# Side-chain changes in a minibinder against a CheY subfamily protein

The target is a CheY subfamily protein from Cyanophyceae.

Target sequence: MKTVLVVEDTKSDQLLVQGLLKSMGTEAVICNNADEALEWLNKNTVPDLIMLDIVMPDISGYDLCRKIRGELALEDVPIVFCSTKNEDYDRFWALRQGGNAYLIKPYSPIELMKTVKPYIS

Starting binder sequence: QRSSLSDEEREELRRDIRSYYRFYKDFYDEYEDHGGPYGEEDFEEIIENFLDFLEELLEELEEMR

The predicted pose of the binder on its target:
Amino acid sequence: MKTVLVVEDTKSDQLLVQGLLKSMGTEAVICNNADEALEWLNKNTVPDLIMLDIVMPDISGYDLCRKIRGELALEDVPIVFCSTKNEDYDRFWALRQGGNAYLIKPYSPIELMKTVKPYIS
Amino acid sequence: QRSSLSDEEREELRRDIRSYYRFYKDFYDEYEDHGGPYGEEDFEEIIENFLDFLEELLEELEEMR
Repeated sequence: MKTVLVVEDTKSDQLLVQGLLKSMGTEAVICNNADEALEWLNKNTVPDLIMLDIVMPDISGYDLCRKIRGELALEDVPIVFCSTKNEDYDRFWALRQGGNAYLIKPYSPIELMKTVKPYIS
Repeated sequence: QRSSLSDEEREELRRDIRSYYRFYKDFYDEYEDHGGPYGEEDFEEIIENFLDFLEELLEELEEMR
């Protein structure tokens, strides 16, 4: 069973991504914020994919990505950034921050599947 | 889980889920009409299952006890 860690603070978005991943045969672990995600990653086996919302109340998804890569030394786990921002600069910047891909909300089902499927299949 | 949401929070969640349902239903209908070149069967089944999930969630959110 493939596992995706999802860091998302909005309940409806949590349920959306959980439902989409379940429809793809994948288990989603939902964390409401960066602290929950870091705690989970310290206690559990590395997930097959991490999906990070960029805009969060505590720290940005970019800051969390840096902590995952640096403080936790999880250099190989794929990270997908999720945002409402839809500019080429935002995609480029996300990849430079250590992410593997960038998804725009609300998720196109095709875009989500194409982006996520290589990491969970 | 229902006991952890206020009536106002449940109503807001219902509206969001309905919006998602309409968005993905429209997308699914457009893909069914046009047909996809690759992986069409898997994609359509996945979206159908997701729409079923959203319908079940909406039914749960409308139940009050």

All structures and binding effects described here are computed rather than measured.

## 1. Y24W

The binder change Y24W is predicted to bind more weakly than the starting design, which remains the baseline. In the binder's first helix, Y24 lies against target L16, Y107 and P109 and hydrogen-bonds to the Y107 backbone. Tryptophan is bulkier and lacks the hydroxyl, either of which could matter, but it cannot be placed reliably, so the cause is uncertain.

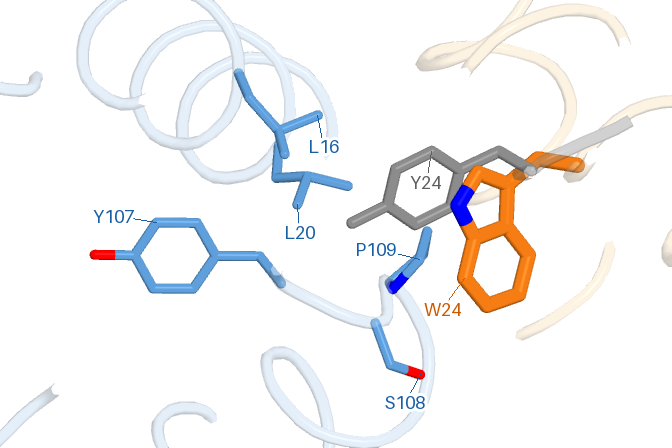
Y24W, with the old side chain in gray, the new one in orange and target L16, L20, Y107, S108 and P109 in blue. Only one of the repeated predictions is pictured each time, with dashes for its possible hydrogen bonds; the text follows the consensus of the predictions, so the two can differ.

## 2. Y24I

Y24I comes out behind in the prediction and is set aside. Isoleucine keeps the position hydrophobic but offers neither a ring to lay against target P109 nor a hydroxyl for the backbone of target Y107. Its placement is also uncertain, although the two variants together suggest that hydrophobicity alone is insufficient here.

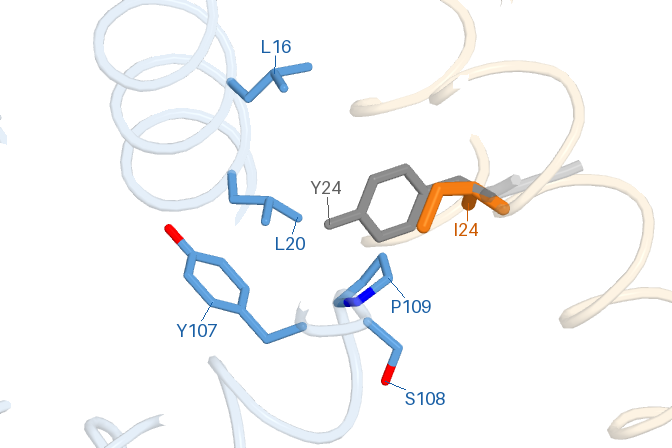
Y24I, shown with target L16, L20, Y107, S108 and P109.

## 3. Y31W

With Y31W, predicted affinity is about unchanged, and the baseline keeps its tyrosine. Binder Y31, further along the first helix, only grazes target I110, and the tryptophan has no dependable modelled position. Nothing indicates that a larger ring makes more of this marginal contact.

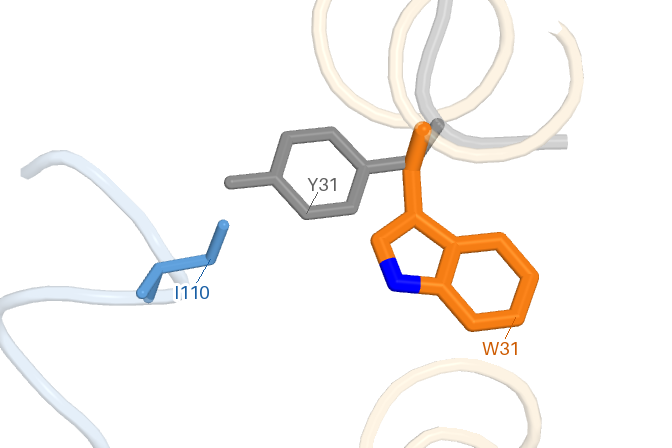
Y31W, shown with target I110.

## 4. F53Y

The F53Y variant is predicted to bind more tightly and becomes the baseline. In the binder's second helix, F53 rests on target G19, whose lack of a side chain lets a ring approach closely. Tyrosine preserves this contact, adds packing against target L15 and hydrogen-bonds to that residue's backbone. The gain plausibly comes from a hydroxyl finding a partner while the ring keeps its seat.

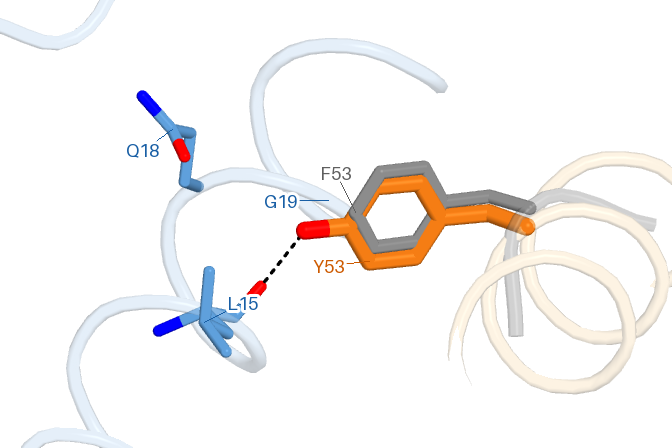
F53Y beside target L15, Q18 and G19.

## 5. Y38L

Y38L scores roughly level with the baseline and is not adopted. From a binder loop, Y38 reaches target I110 and M113, whereas the shorter leucine makes no persistent contact with the target. This packing appears dispensable, perhaps because binder F43 covers the same residues.

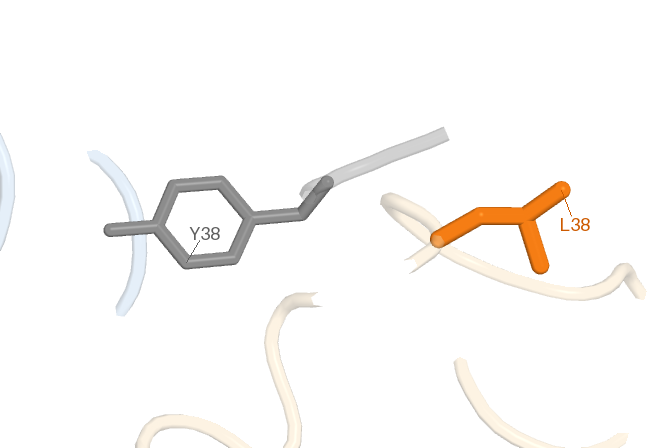
Y38L, with the old binder overlaid on the new pose and no target residue near enough to draw.

## 6. L13A

Predicted affinity falls with L13A, so the leucine stays. In the binder's first helix, L13 fits against target K11, S12 and L15, while alanine merely brushes S12. A new contact between binder L5 and target K11 does not make up the difference. A methyl group is probably too small to cover this stretch of the target helix.

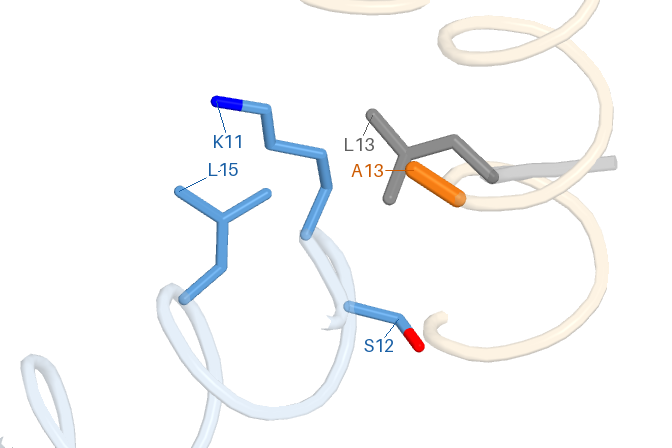
L13A, shown with target K11, S12 and L15.

## 7. Q1S

Q1S leaves predicted binding essentially as it was and is not carried forward. At the binder's N-terminus, Q1 skims target K11 and L15, and serine holds no lasting contact. Elsewhere, binder Y24 picks up packing against target L20, with no evident net benefit. The glutamine seems to contribute little.

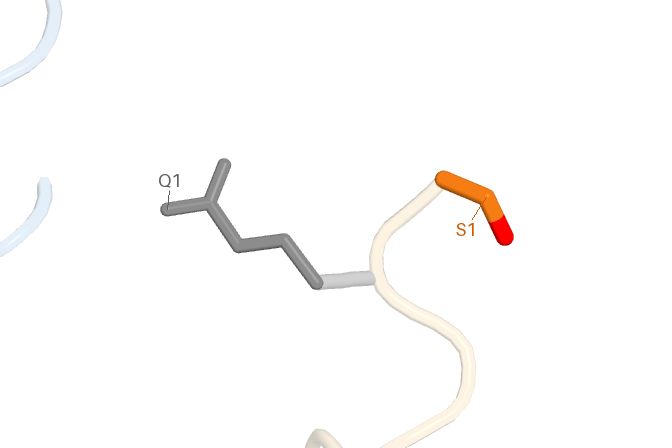
Q1S, with the old binder superimposed on the new pose and no target residue close enough to show.

## 8. F50L

F50L comes out ahead in the prediction and joins F53Y in the baseline. From the binder's second helix, F50 contacts target L16, G19 and L20, and its backbone hydrogen-bonds to target S23. Leucine retains only the G19 and L20 contacts, and binder Y24 also loses its packing against target Y107. These losses do not explain the improvement. A smaller aliphatic side chain may fit with less strain, but that is conjecture.

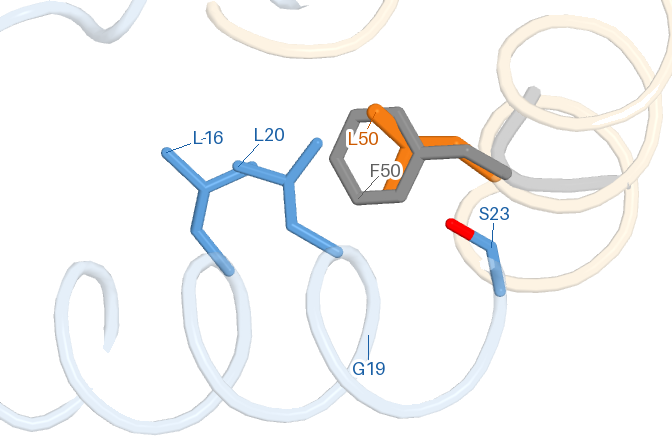
F50L among target L16, G19, L20 and S23.

## 9. L13K

The L13K variant is predicted to bind far worse and is discarded. Where leucine spans target K11, S12 and L15, lysine keeps only L15. It also brings a positive charge near target K11, which may add repulsion to the lost packing. Together with L13A, this points to a need for nonpolar bulk at binder position 13.

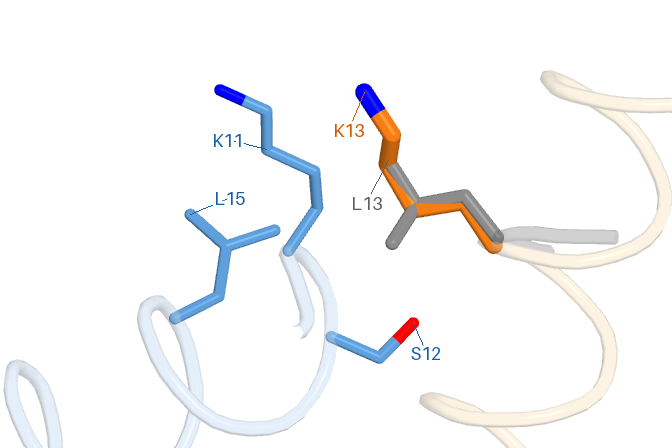
L13K beside target K11, S12 and L15.

## 10. I46V

I46V makes little difference to predicted affinity, and isoleucine is retained. Either residue, in the binder's second helix, sits against target S23, M24 and M113, so the extra carbon of isoleucine seems unnecessary for reaching them. The variant also gains a hydrogen bond from the binder L50 backbone to target S23, without an overall advantage.

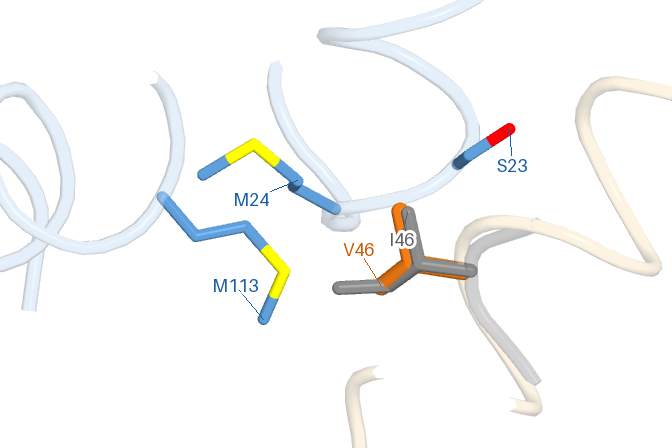
I46V, shown with target S23, M24 and M113.

## 11. F43P + I47V + N49K

The combination F43P + I47V + N49K scores above the baseline, and all three changes, which lie in the binder's second helix, are carried forward. Binder P43 keeps the phenylalanine's contacts with target I110 and M113 but gives up P109. Binder V47 still meets target P109, and binder K49, like the asparagine, lies against target S23. The binder L50 backbone gains a hydrogen bond to S23, while binder D42 loses its salt bridge to target K117.

Proline is often well tolerated near the start of a helix, and lysine favors helices more than asparagine does, so the benefit could lie in the binder's own structure. No single change can be credited, because none is tested alone.

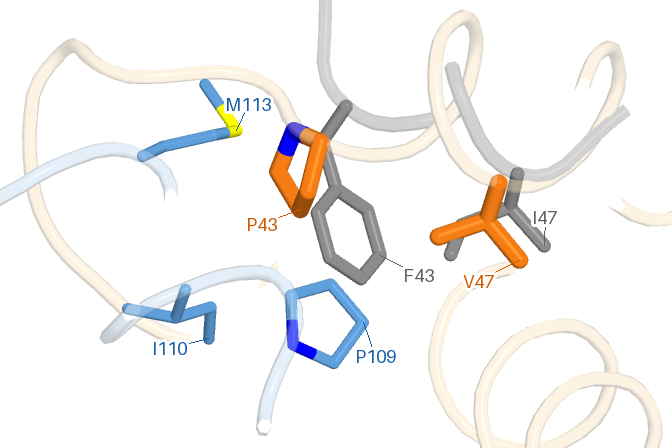
F43P + I47V, shown with target P109, I110 and M113.

## 12. Y24F + F27Y + P43F

With Y24F + F27Y + P43F, predicted affinity falls sharply, and the baseline stands. Binder F24 still touches target L16 and P109 but loses the hydrogen bond to the target Y107 backbone. Binder Y27, in the first helix, keeps the contacts with target P109 and I110, and binder F43 regains P109. The salt bridge from binder D42 to target K117 returns, while binder F23 parts from target P106. The missing hydrogen bond is a plausible cause, although this variant cannot separate the three changes.

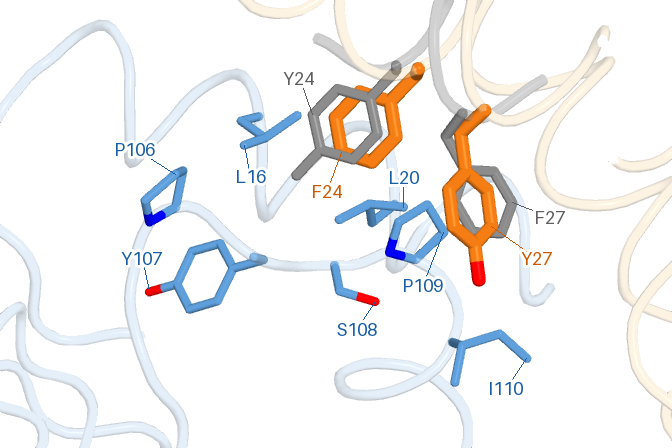
Y24F + F27Y, with target residues including L16, P106, Y107, P109 and I110.

## 13. Y24F

On its own, Y24F scores far below the baseline and is not kept. The ring stays against target L16 and P109 and even adds target L20, but without the hydroxyl it cannot hydrogen-bond to the backbone of target Y107. This change is therefore sufficient for a large predicted loss. Tryptophan and isoleucine also lack the hydroxyl, which supports the inference that this polar link, set among nonpolar contacts, anchors the interface.

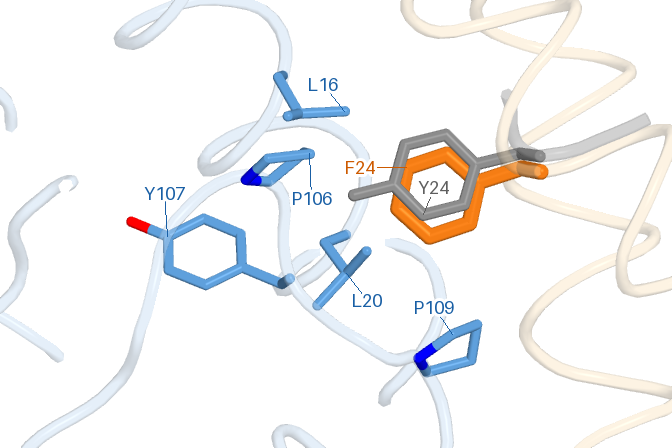
Y24F beside target L16, L20, P106, Y107 and P109.

## 14. R2F

Predicted affinity rises with R2F, which enters the baseline. In the binder's N-terminal loop, R2 has no stable contact with the target, whereas phenylalanine settles against target L15. Binder L13, Y53 and L57 already border that leucine, so the ring probably helps bury it further.

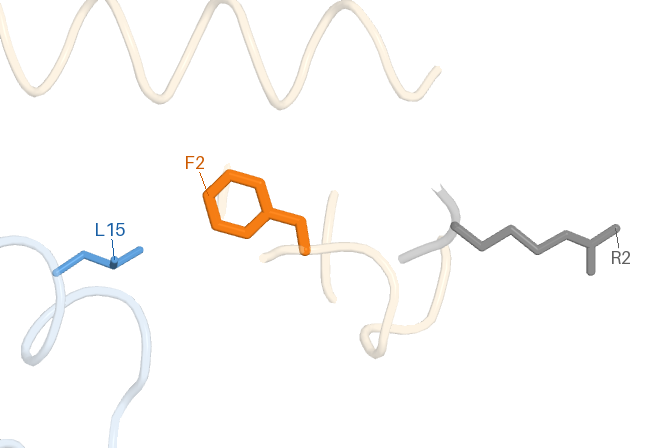
R2F and target L15, with the old binder overlaid on the new pose.

## 15. L57I

L57I is predicted to bind about as well as the baseline, which keeps its leucine. Both isomers reach target L15 from the binder's second helix. This contact appears insensitive to where the side chain branches.

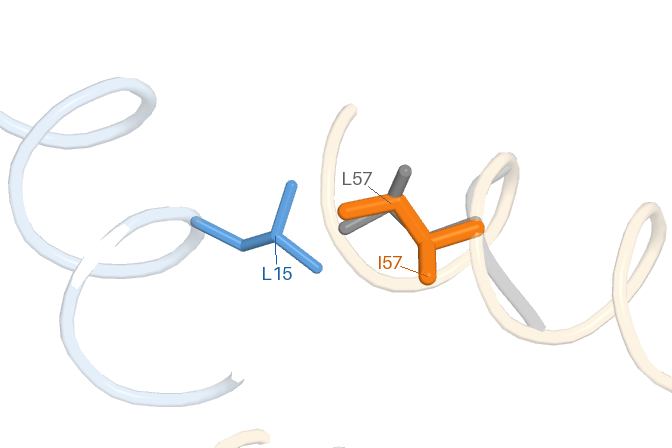
L57I, shown with target L15.

## 16. G36P

G36P comes out about even in the prediction and is not adopted. Neither glycine nor proline at this binder loop position engages the target consistently. Nearby, binder P37 and E40 gain contacts with target I110, suggesting that the stiffer residue shifts the loop without a net benefit.

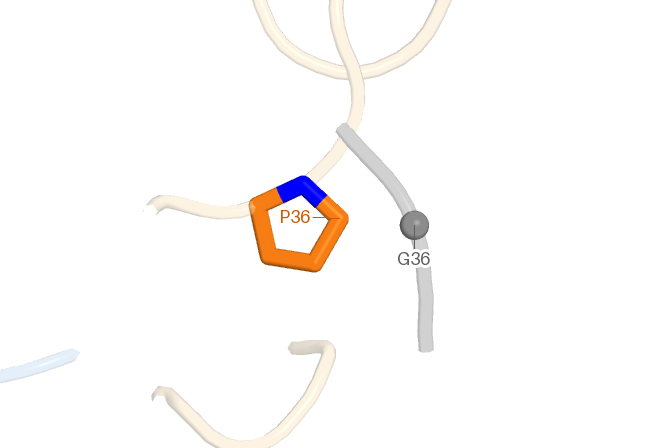
G36P, with the old binder laid over the new pose and no target residue within drawing range.

## The resulting design and what the predictions favor

The best design is the variant from section 14, which carries R2F + F43P + I47V + N49K + F50L + F53Y. It is predicted to bind far better than the starting design, and its interface is modelled with confidence.

Final binder sequence: QFSSLSDEEREELRRDIRSYYRFYKDFYDEYEDHGGPYGEEDPEEIVEKLLDYLEELLEELEEMR

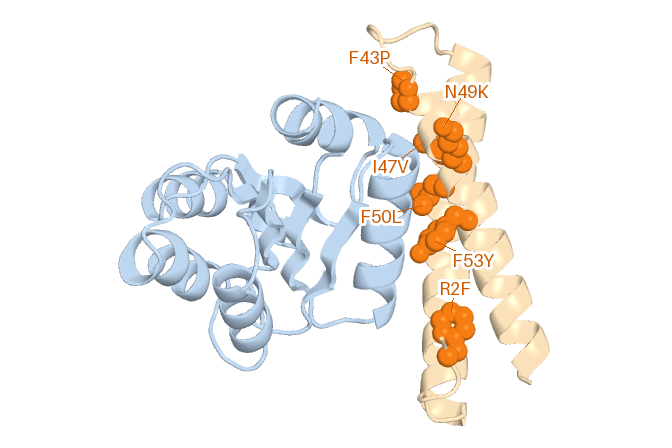
The whole final complex, with the target in pale blue, the binder in pale orange and side chains that differ from the start as orange spheres.

The predictions favor a largely hydrophobic binder face, with tyrosines placed to hydrogen-bond to the target's backbone. The clearest case is binder Y24, which bonds to target Y107 while lying against L16 and P109. Binder Y53 follows the same pattern at target L15 and G19. Around target L15, nonpolar bulk is preferred: leucine at binder position 13, phenylalanine at 2, and either leucine or isoleucine at 57.

Over target G19 and L20, leucine is favored above phenylalanine at binder position 50, while position 46 accepts isoleucine or valine. Binder F27, P43 and V47 cover the nonpolar patch formed by target P109, I110 and M113, although P43 and V47 are supported only as a set with binder K49. The final model also has hydrogen bonds from binder D16 and Y20 to target S12 and D13, respectively, and a salt bridge from binder E41 to target K117, but no variant tests these.

The predictions argue most strongly against removing the hydroxyl at binder position 24 or placing lysine at 13. They also disfavor tryptophan or isoleucine at 24 and alanine at 13, while the changes tried at binder positions 1, 31, 36 and 38 make little predicted difference.